Mutating a nanobody against a Propionibacteriaceae monooxygenase

The target is an antibiotic biosynthesis monooxygenase from Propionibacteriaceae, possibly just one domain of it. The site spans a helical surface and the neighbouring β-strands. All structures and binding effects here are computed and would need experiments to confirm them.

Target sequence: MYFIVVKFQTKPEWTDRWLGLVDDFTRATRAEPGNLWFEWSRSVENPHEFVLVEAFTDDGAAPHVQSEHFQKAMKDLPQALASTPKIVSRQVEGEGWGEMGEMQVEPTPGG

Starting binder, a 112-residue nanobody: EVQLVESGGGLVQAGGSLRLSCVASGITGPLVDNAWYRQPPGNERDWVATIAGGLTKYADSVKGRFTVSRDNAKNTLYLQMNSLEPEDTATYYCWDVFLQIWGQGTLVTVSS

Computed backbone of the complex, before any changes:
Amino acid sequence: MYFIVVKFQTKPEWTDRWLGLVDDFTRATRAEPGNLWFEWSRSVENPHEFVLVEAFTDDGAAPHVQSEHFQKAMKDLPQALASTPKIVSRQVEGEGWGEMGEMQVEPTPGG
Amino acid sequence: EVQLVESGGGLVQAGGSLRLSCVASGITGPLVDNAWYRQPPGNERDWVATIAGGLTKYADSVKGRFTVSRDNAKNTLYLQMNSLEPEDTATYYCWDVFLQIWGQGTLVTVSS
Repeated sequence: MYFIVVKFQTKPEWTDRWLGLVDDFTRATRAEPGNLWFEWSRSVENPHEFVLVEAFTDDGAAPHVQSEHFQKAMKDLPQALASTPKIVSRQVEGEGWGEMGEMQVEPTPGG
Repeated sequence: EVQLVESGGGLVQAGGSLRLSCVASGITGPLVDNAWYRQPPGNERDWVATIAGGLTKYADSVKGRFTVSRDNAKNTLYLQMNSLEPEDTATYYCWDVFLQIWGQGTLVTVSS
């Protein structure tokens, strides 16, 4: 799989609107057969930073980049950004998350 | 071993043209999201052009003069450089976004 992390620096006036701006892009990407996950987090350390953790099957990267929703995002998202996003991407074996056994936690009953 | 190897650099007079090539080897599948960067002597590496799917983008300093393209049958990225200026003198590098690898670079020198 391709395992990818992207950091986005939003303009201050766009920070609270960012998730609305990316909602269509997010939903369309998650609908791709080759998308394994596509998950947004807001940074605790940097108030105008969003972190995207995503993964694609080995044959899923090309359809993603060729999609209309990707092309539209490349056109629409820069207006909200303070700088070019930073990315780390690696092709790795496997397609899933493992448990961190060093920090094993018993499930909480009933939540 | 996955590698990107640039070629086609050299000495050219201002107003001239060069075509750079970047050949990918050891990859499993097509080139998907690629870019050209350049490093002028004594300076940082600057973005030049990107090709991603059908999308192409260019730095303002090269728009209308440079064209990025890709031949996936040959796993080769191209940069056609026209109307070259002395400011285009740099080592040119190709970059693969998904593999996060650089080529070794090819030197372009534009004389006035």

Numbering is sequential along each chain, not by an antibody scheme. Initially, the binder's Val32 (CDR1) rests on target Ala62 and Val65, while Leu55 and Lys57 (CDR2) meet target Met74. In CDR3, Val97, Phe98 and Gln100 lie along the target's strands. Mutations are always in the binder, and each mutant is made from and compared with the baseline, the best design so far.

1. Q: True or false: compared with the baseline, V97I/F98L changes binding very little. A: False; predicted binding deteriorates sharply. Val97 packs against target Ile87. Phe98 contacts target Tyr2, Ile4, Ala61 and Val65, and its backbone hydrogen-bonds to Ser89. The mutant has no reliable pose, so its contacts cannot show which mutation is responsible.

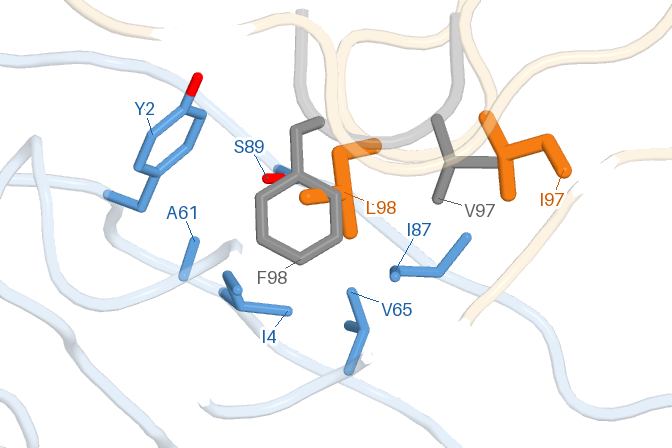
V97I/F98L near target Tyr2, Val65 and Ile87, with old side chains gray, new ones orange and target residues blue. In every panel, a dashed line is a polar contact in that particular model; the description keeps to bonds found in a majority of the models.

2. Q: What would you expect from G29N? A: Expect stronger binding, probably. Gly29 in CDR1 has no steady contact, whereas Asn29 packs against Asp58 in a target loop. Adding a side chain apparently extends the interface, although binder Val32 loses its contact with target Val65. This mutant becomes the baseline.

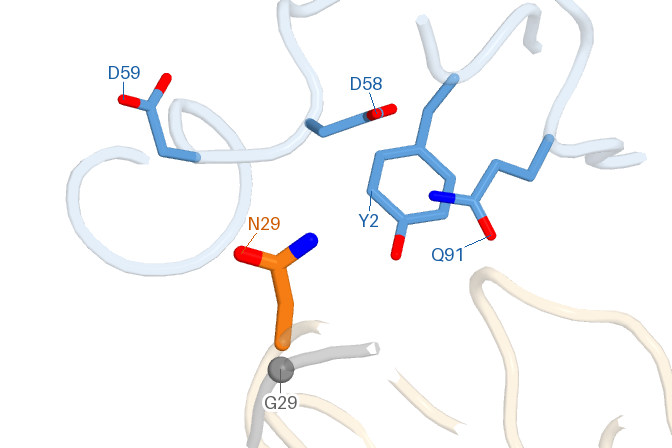
G29N near target Tyr2 and Asp58.

3. Q: May I ask whether G53I/Q100H is bad news for binding? A: Yes, the prediction is very bad news. Gly53 in CDR2 grazes target Val65, Gln66 and Gln71, and Gln100 lies against target Val88 and Ser89. No dependable pose emerges. Isoleucine may crowd the helices, or histidine's ring may fit the strand poorly.

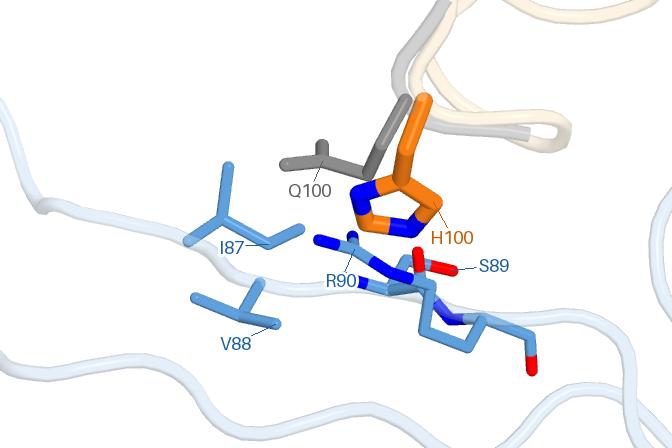
Q100H, overlaid on the earlier pose, beside target Val88 and Ser89.

4. Q: Would G54Q/Q100F leave the binder binding any differently? A: Yes, far more weakly in the model. Gly54 in CDR2 only brushes target Gln71. Phenylalanine replaces the flexible, polar Gln100 with a bulky ring beside the strand, a possible cause, but the complex is too uncertain to separate the mutations.

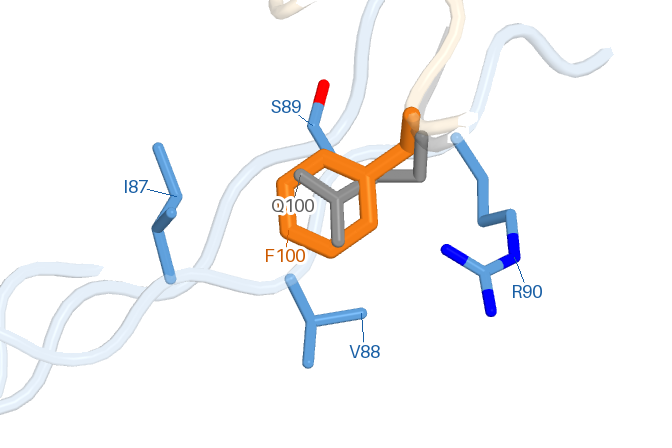
Q100F, overlaid on the earlier pose, beside target Val88 and Ser89.

5. Q: Tell me whether V32A/L99D affects binding. A: It seems to: predicted binding weakens greatly. Val32 now packs on target Ala61 and Ala62, while Leu99 in CDR3 skims target Tyr2, Ser89 and Gln91. Both mutations remove hydrophobic surface, which may be why no convincing pose remains.

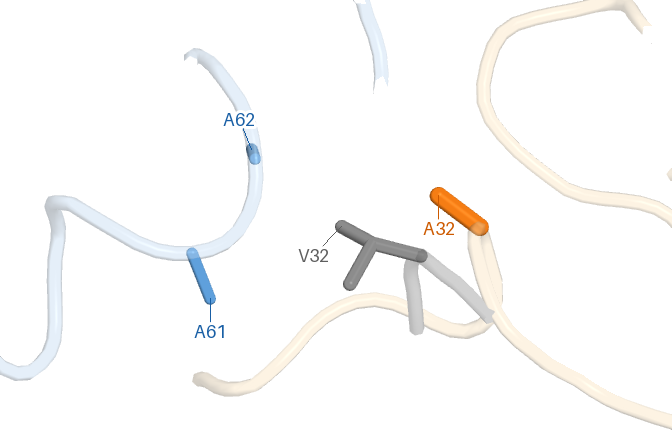
V32A, overlaid on the earlier pose, near target Ala61 and Ala62.

6. Q: I'm curious whether K57I/Q100D leaves the target bound more firmly. A: No, much less firmly, by computation. Lys57 hydrogen-bonds to the backbone of target Met74, which an isoleucine side chain cannot do. Aspartate is shorter than Gln100 and brings a charge near target Val88. Either could explain why the binder finds no clear placement.

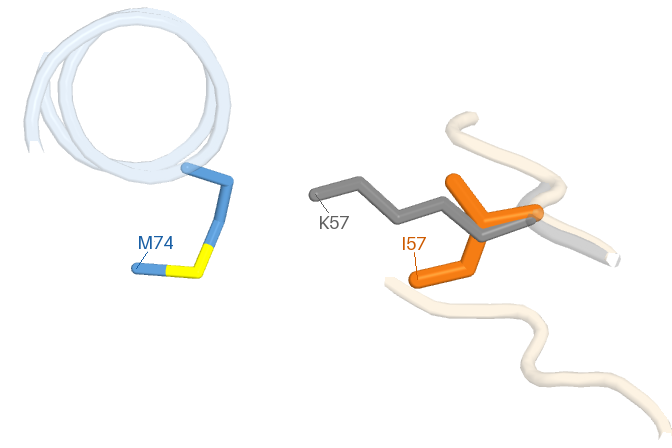
K57I, overlaid on the earlier pose, near target Met74.

7. Q: True or false: L55N/F98D changes binding very little. A: False; modelled binding deteriorates severely. Leu55 packs on target Met74, and Phe98 occupies the largely nonpolar patch around target Ile4 and Val65. Polar replacements are costly to bury against such surfaces, plausibly explaining the loss of a reliable pose.

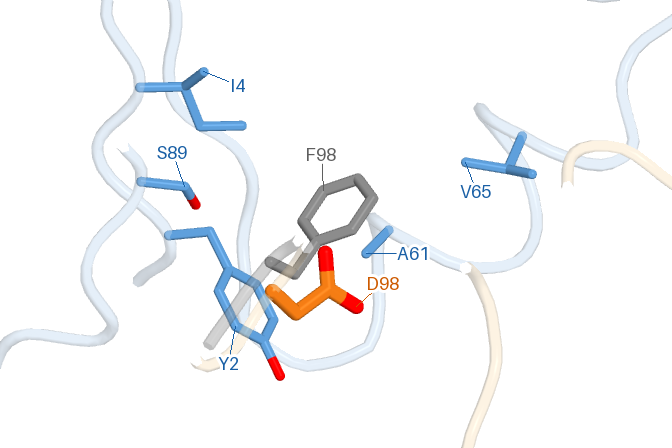
F98D, overlaid on the earlier pose, near target Tyr2, Ile4 and Val65.

8. Q: What would you expect if A52N/G54A were applied? A: Expect much weaker binding, likely. Ala52 in CDR2 lightly touches target Val65, Phe70 and Gln71, and Gly54 grazes that same glutamine. The mutant cannot be placed with confidence. Such faint contacts explain little, though the loop's shape may change.

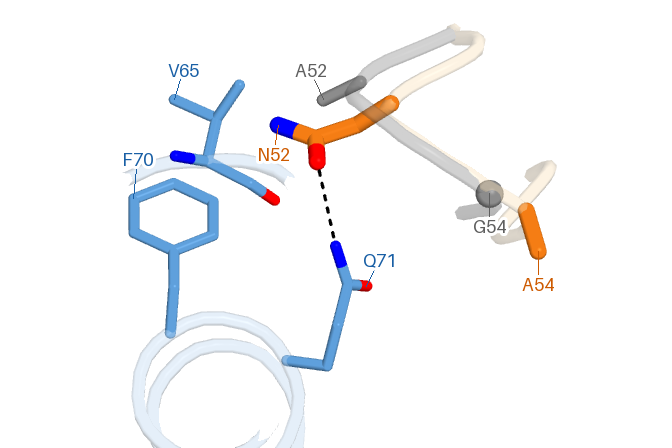
A52N/G54A near target Val65, Phe70 and Gln71.

9. Q: If you don't mind my asking, is V97Y/L99Q bad news for binding? A: Yes, the predicted loss is large. In this baseline, Val97 only brushes target Ile87 and Ser89, and Leu99 also makes little contact. A big ring and a polar amide might disturb how CDR3 meets the strand, but there is no trustworthy pose to check.

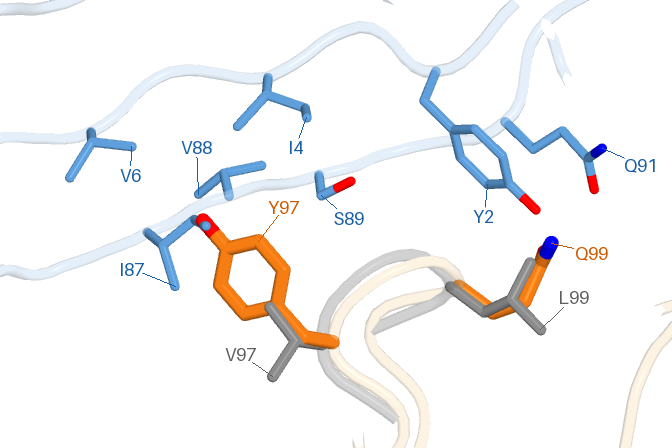
V97Y/L99Q, overlaid on the earlier pose, near target Ile87, Ser89 and Gln91.

10. Q: Would L55V/K57R make the binder bind any differently? A: Yes, it is predicted to bind far more weakly. Both original residues engage target Met74. Valine stays hydrophobic but is shorter, and arginine stays positive but has a broader tip. The pose becomes unreliable, suggesting that exact shape matters at one or both positions.

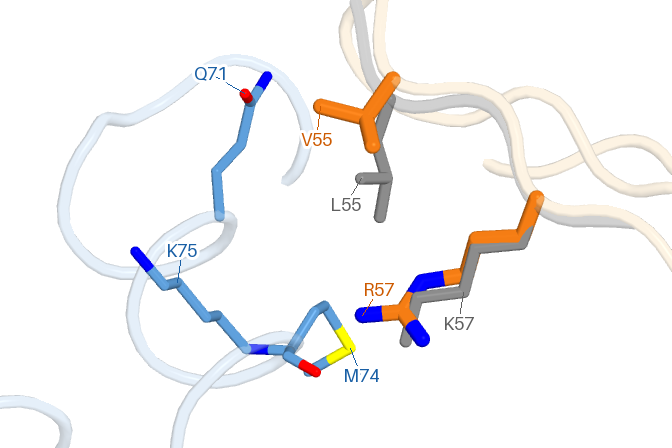
L55V/K57R, overlaid on the earlier pose, near target Gln71, Met74 and Lys75.

11. Q: Tell me whether L55N/Q100I affects binding. A: It seems to: computed binding drops steeply. Asparagine removes the hydrophobic partner of target Met74, while isoleucine puts a branched group against target Val88 and Ser89. With no settled pose, either remains suspect.

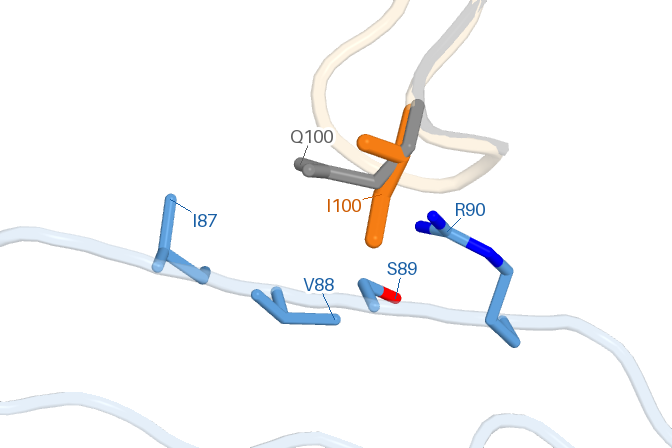
Q100I, overlaid on the earlier pose, beside target Val88 and Ser89.

12. Q: I'd appreciate your insight: does D33Q leave the target bound more firmly? A: No, less firmly, the model suggests. Asp33 in CDR1 grazes target Val65 and Phe70, and Gln33 does the same. Binder Val32 even regains its contact with target Val65, so the contacts do not explain the decline.

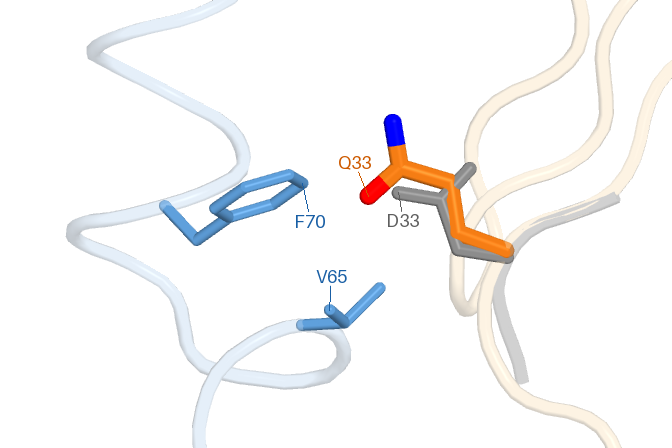
D33Q near target Val65 and Phe70.

13. Q: True or false: A52G changes binding very little. A: False; predicted binding deteriorates drastically. Ala52 makes only glancing contact with target Val65, Phe70 and Gln71, yet removing its methyl group leaves no credible pose. Since the mutant carrying asparagine here also fares badly, alanine may be the size that supports CDR2's shape.

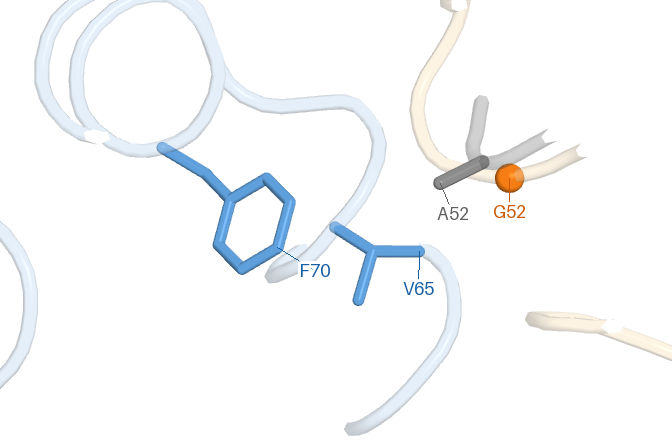
A52G near target Val65 and Phe70.

14. Q: What would you expect from F98V/Q100S? A: Expect far weaker binding, probably. Both CDR3 side chains shrink, and the placement becomes uncertain. Valine may fall short of the patch around target Tyr2, and serine offers less surface to target Val88 and Ser89.

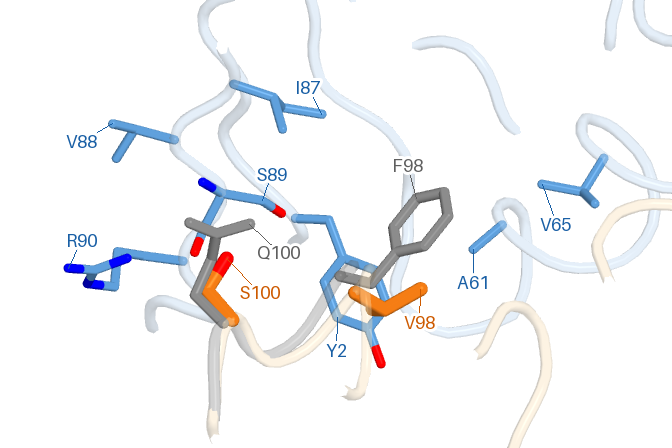
F98V/Q100S, overlaid on the earlier pose, near target Tyr2, Val88 and Ser89.

15. Q: Might I ask whether G53R/K57Y is bad news for binding? A: Yes, very bad news in the model. Arginine adds bulk and charge where Gly53 skims the target's helices. Tyrosine may be unable to reproduce Lys57's hydrogen bond to the target Met74 backbone. No firm pose is available to distinguish these explanations.

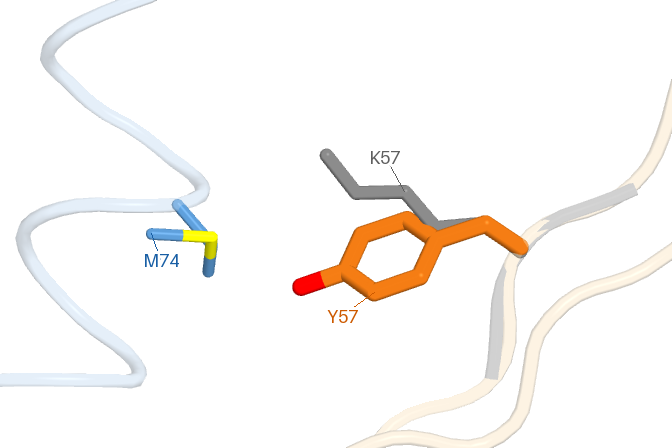
K57Y, overlaid on the earlier pose, near target Met74.

16. Q: Would V32I/F98L leave the binder binding any differently? A: Yes, more strongly, as predicted by the model. Val32 packs on target Ala61 and Ala62, whereas Ile32 reaches Ala62 and Val65. Leu98 keeps the target Tyr2 contact and the backbone bond to Ser89, but gives up Ile4, Ala61 and Val65. One side chain grows as the other shrinks, perhaps sharing the space near Val65 better. The pair joins Asn29 in the new baseline.

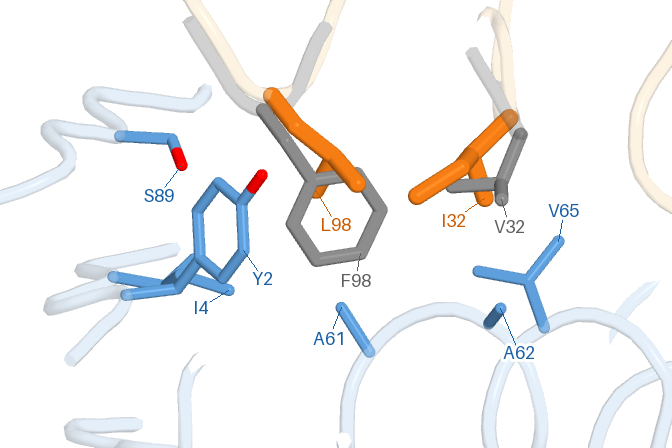
V32I/F98L near target Tyr2, Ala62, Val65 and Ser89.

17. Q: Tell me whether L98Y affects binding. A: It seems to: predicted binding weakens greatly. Tyr98 retains leucine's contacts and adds target Ile4, Ala61 and Val65, while binder Ile32 gains target Tyr2. Extra contacts therefore do not guarantee improvement. The ring may crowd Ile32, or its hydroxyl may suit the nonpolar patch poorly.

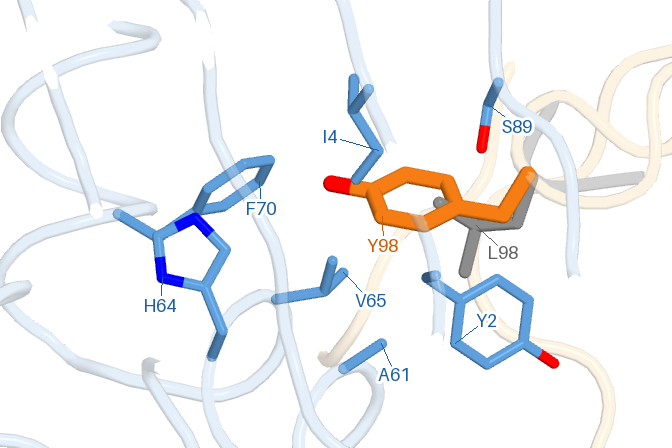
L98Y near target Tyr2, Ile4, Ala61 and Val65.

18. Q: I'm curious whether I32V leaves the target bound more firmly. A: No, modelled binding is far less firm. Trimming the side chain that packs on target Ala62 and Val65 leaves no dependable pose. This reversal shows that the Leu98 design relies on Ile32, presumably to fill space. The first mutant also pairs Leu98 with Val32, so its decline need not come from V97I.

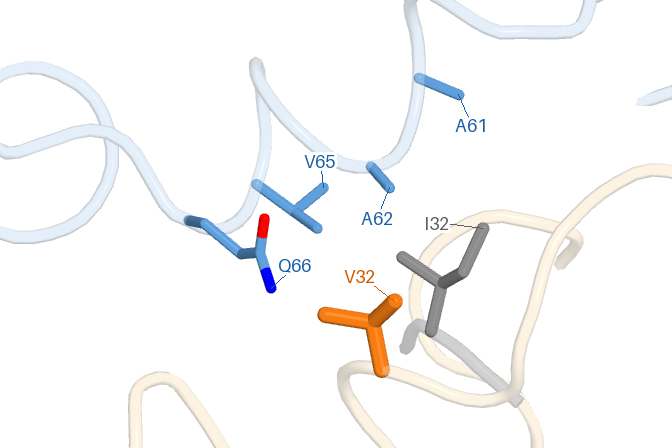
I32V near target Ala62 and Val65.

19. Q: True or false: P30G/G54D changes binding very little. A: False; predicted binding improves. Neither proline nor glycine at position 30 in CDR1 holds a steady contact, and Asp54, like Gly54, just grazes target Gln71. These contacts do not explain the gain, and neither mutation can be credited alone. Both are kept.

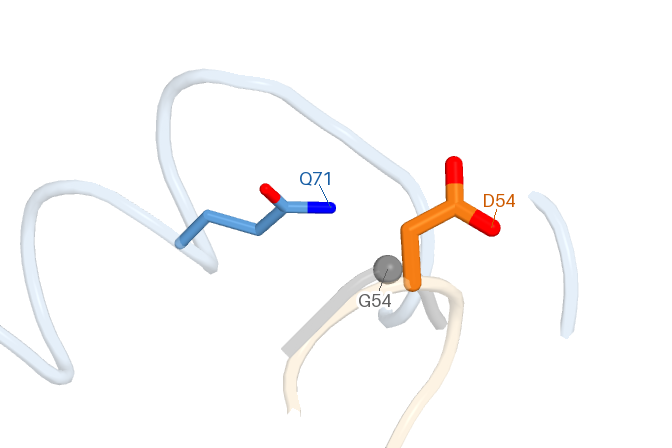
G54D near target Gln71.

The best design overall carries G29N/P30G/V32I/G54D/F98L. It has a confidently modelled interface and is predicted to bind far better than the starting nanobody.

Final sequence: EVQLVESGGGLVQAGGSLRLSCVASGITNGLIDNAWYRQPPGNERDWVATIAGDLTKYADSVKGRFTVSRDNAKNTLYLQMNSLEPEDTATYYCWDVLLQIWGQGTLVTVSS

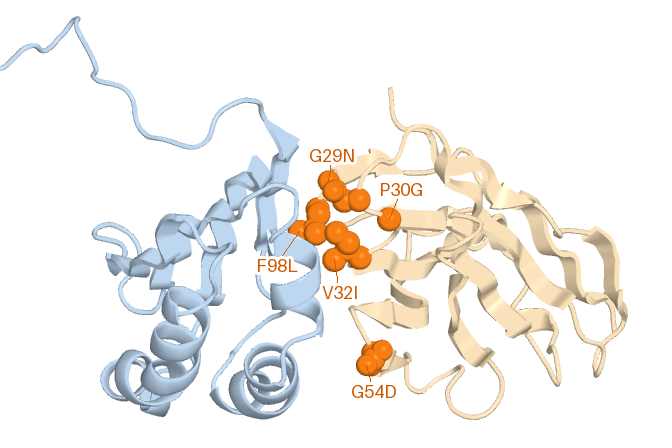
The final complex, with the target pale blue, the binder pale orange and side chains that differ from the start as orange spheres.

What does this target want from a binder? The predictions favor a small amide, Asn29, which in the final design packs on target Asp58 and hydrogen-bonds to its backbone and to Tyr2. They favor a matched hydrophobic pair: Ile32 against target Ala61, Ala62 and Val65, with Leu98 against Tyr2 and bonded through its backbone to Ser89. Hydrophobic Leu55 and the hydrogen-bond donor Lys57 hold target Met74. Along the strand, compact Val97 meets target Ile87, and the long, neutral Gln100 covers Val88, Ser89 and Arg90. Support for those four residues is less direct, since they change only in double mutants. Gly30 and Asp54 are favored together, for reasons that remain unclear.

The predictions argue against valine at 32 alongside Leu98, tyrosine at 98 alongside Ile32, glutamine at 33 and glycine at 52. Those last two cases suggest caution even where a binder residue hardly meets the target.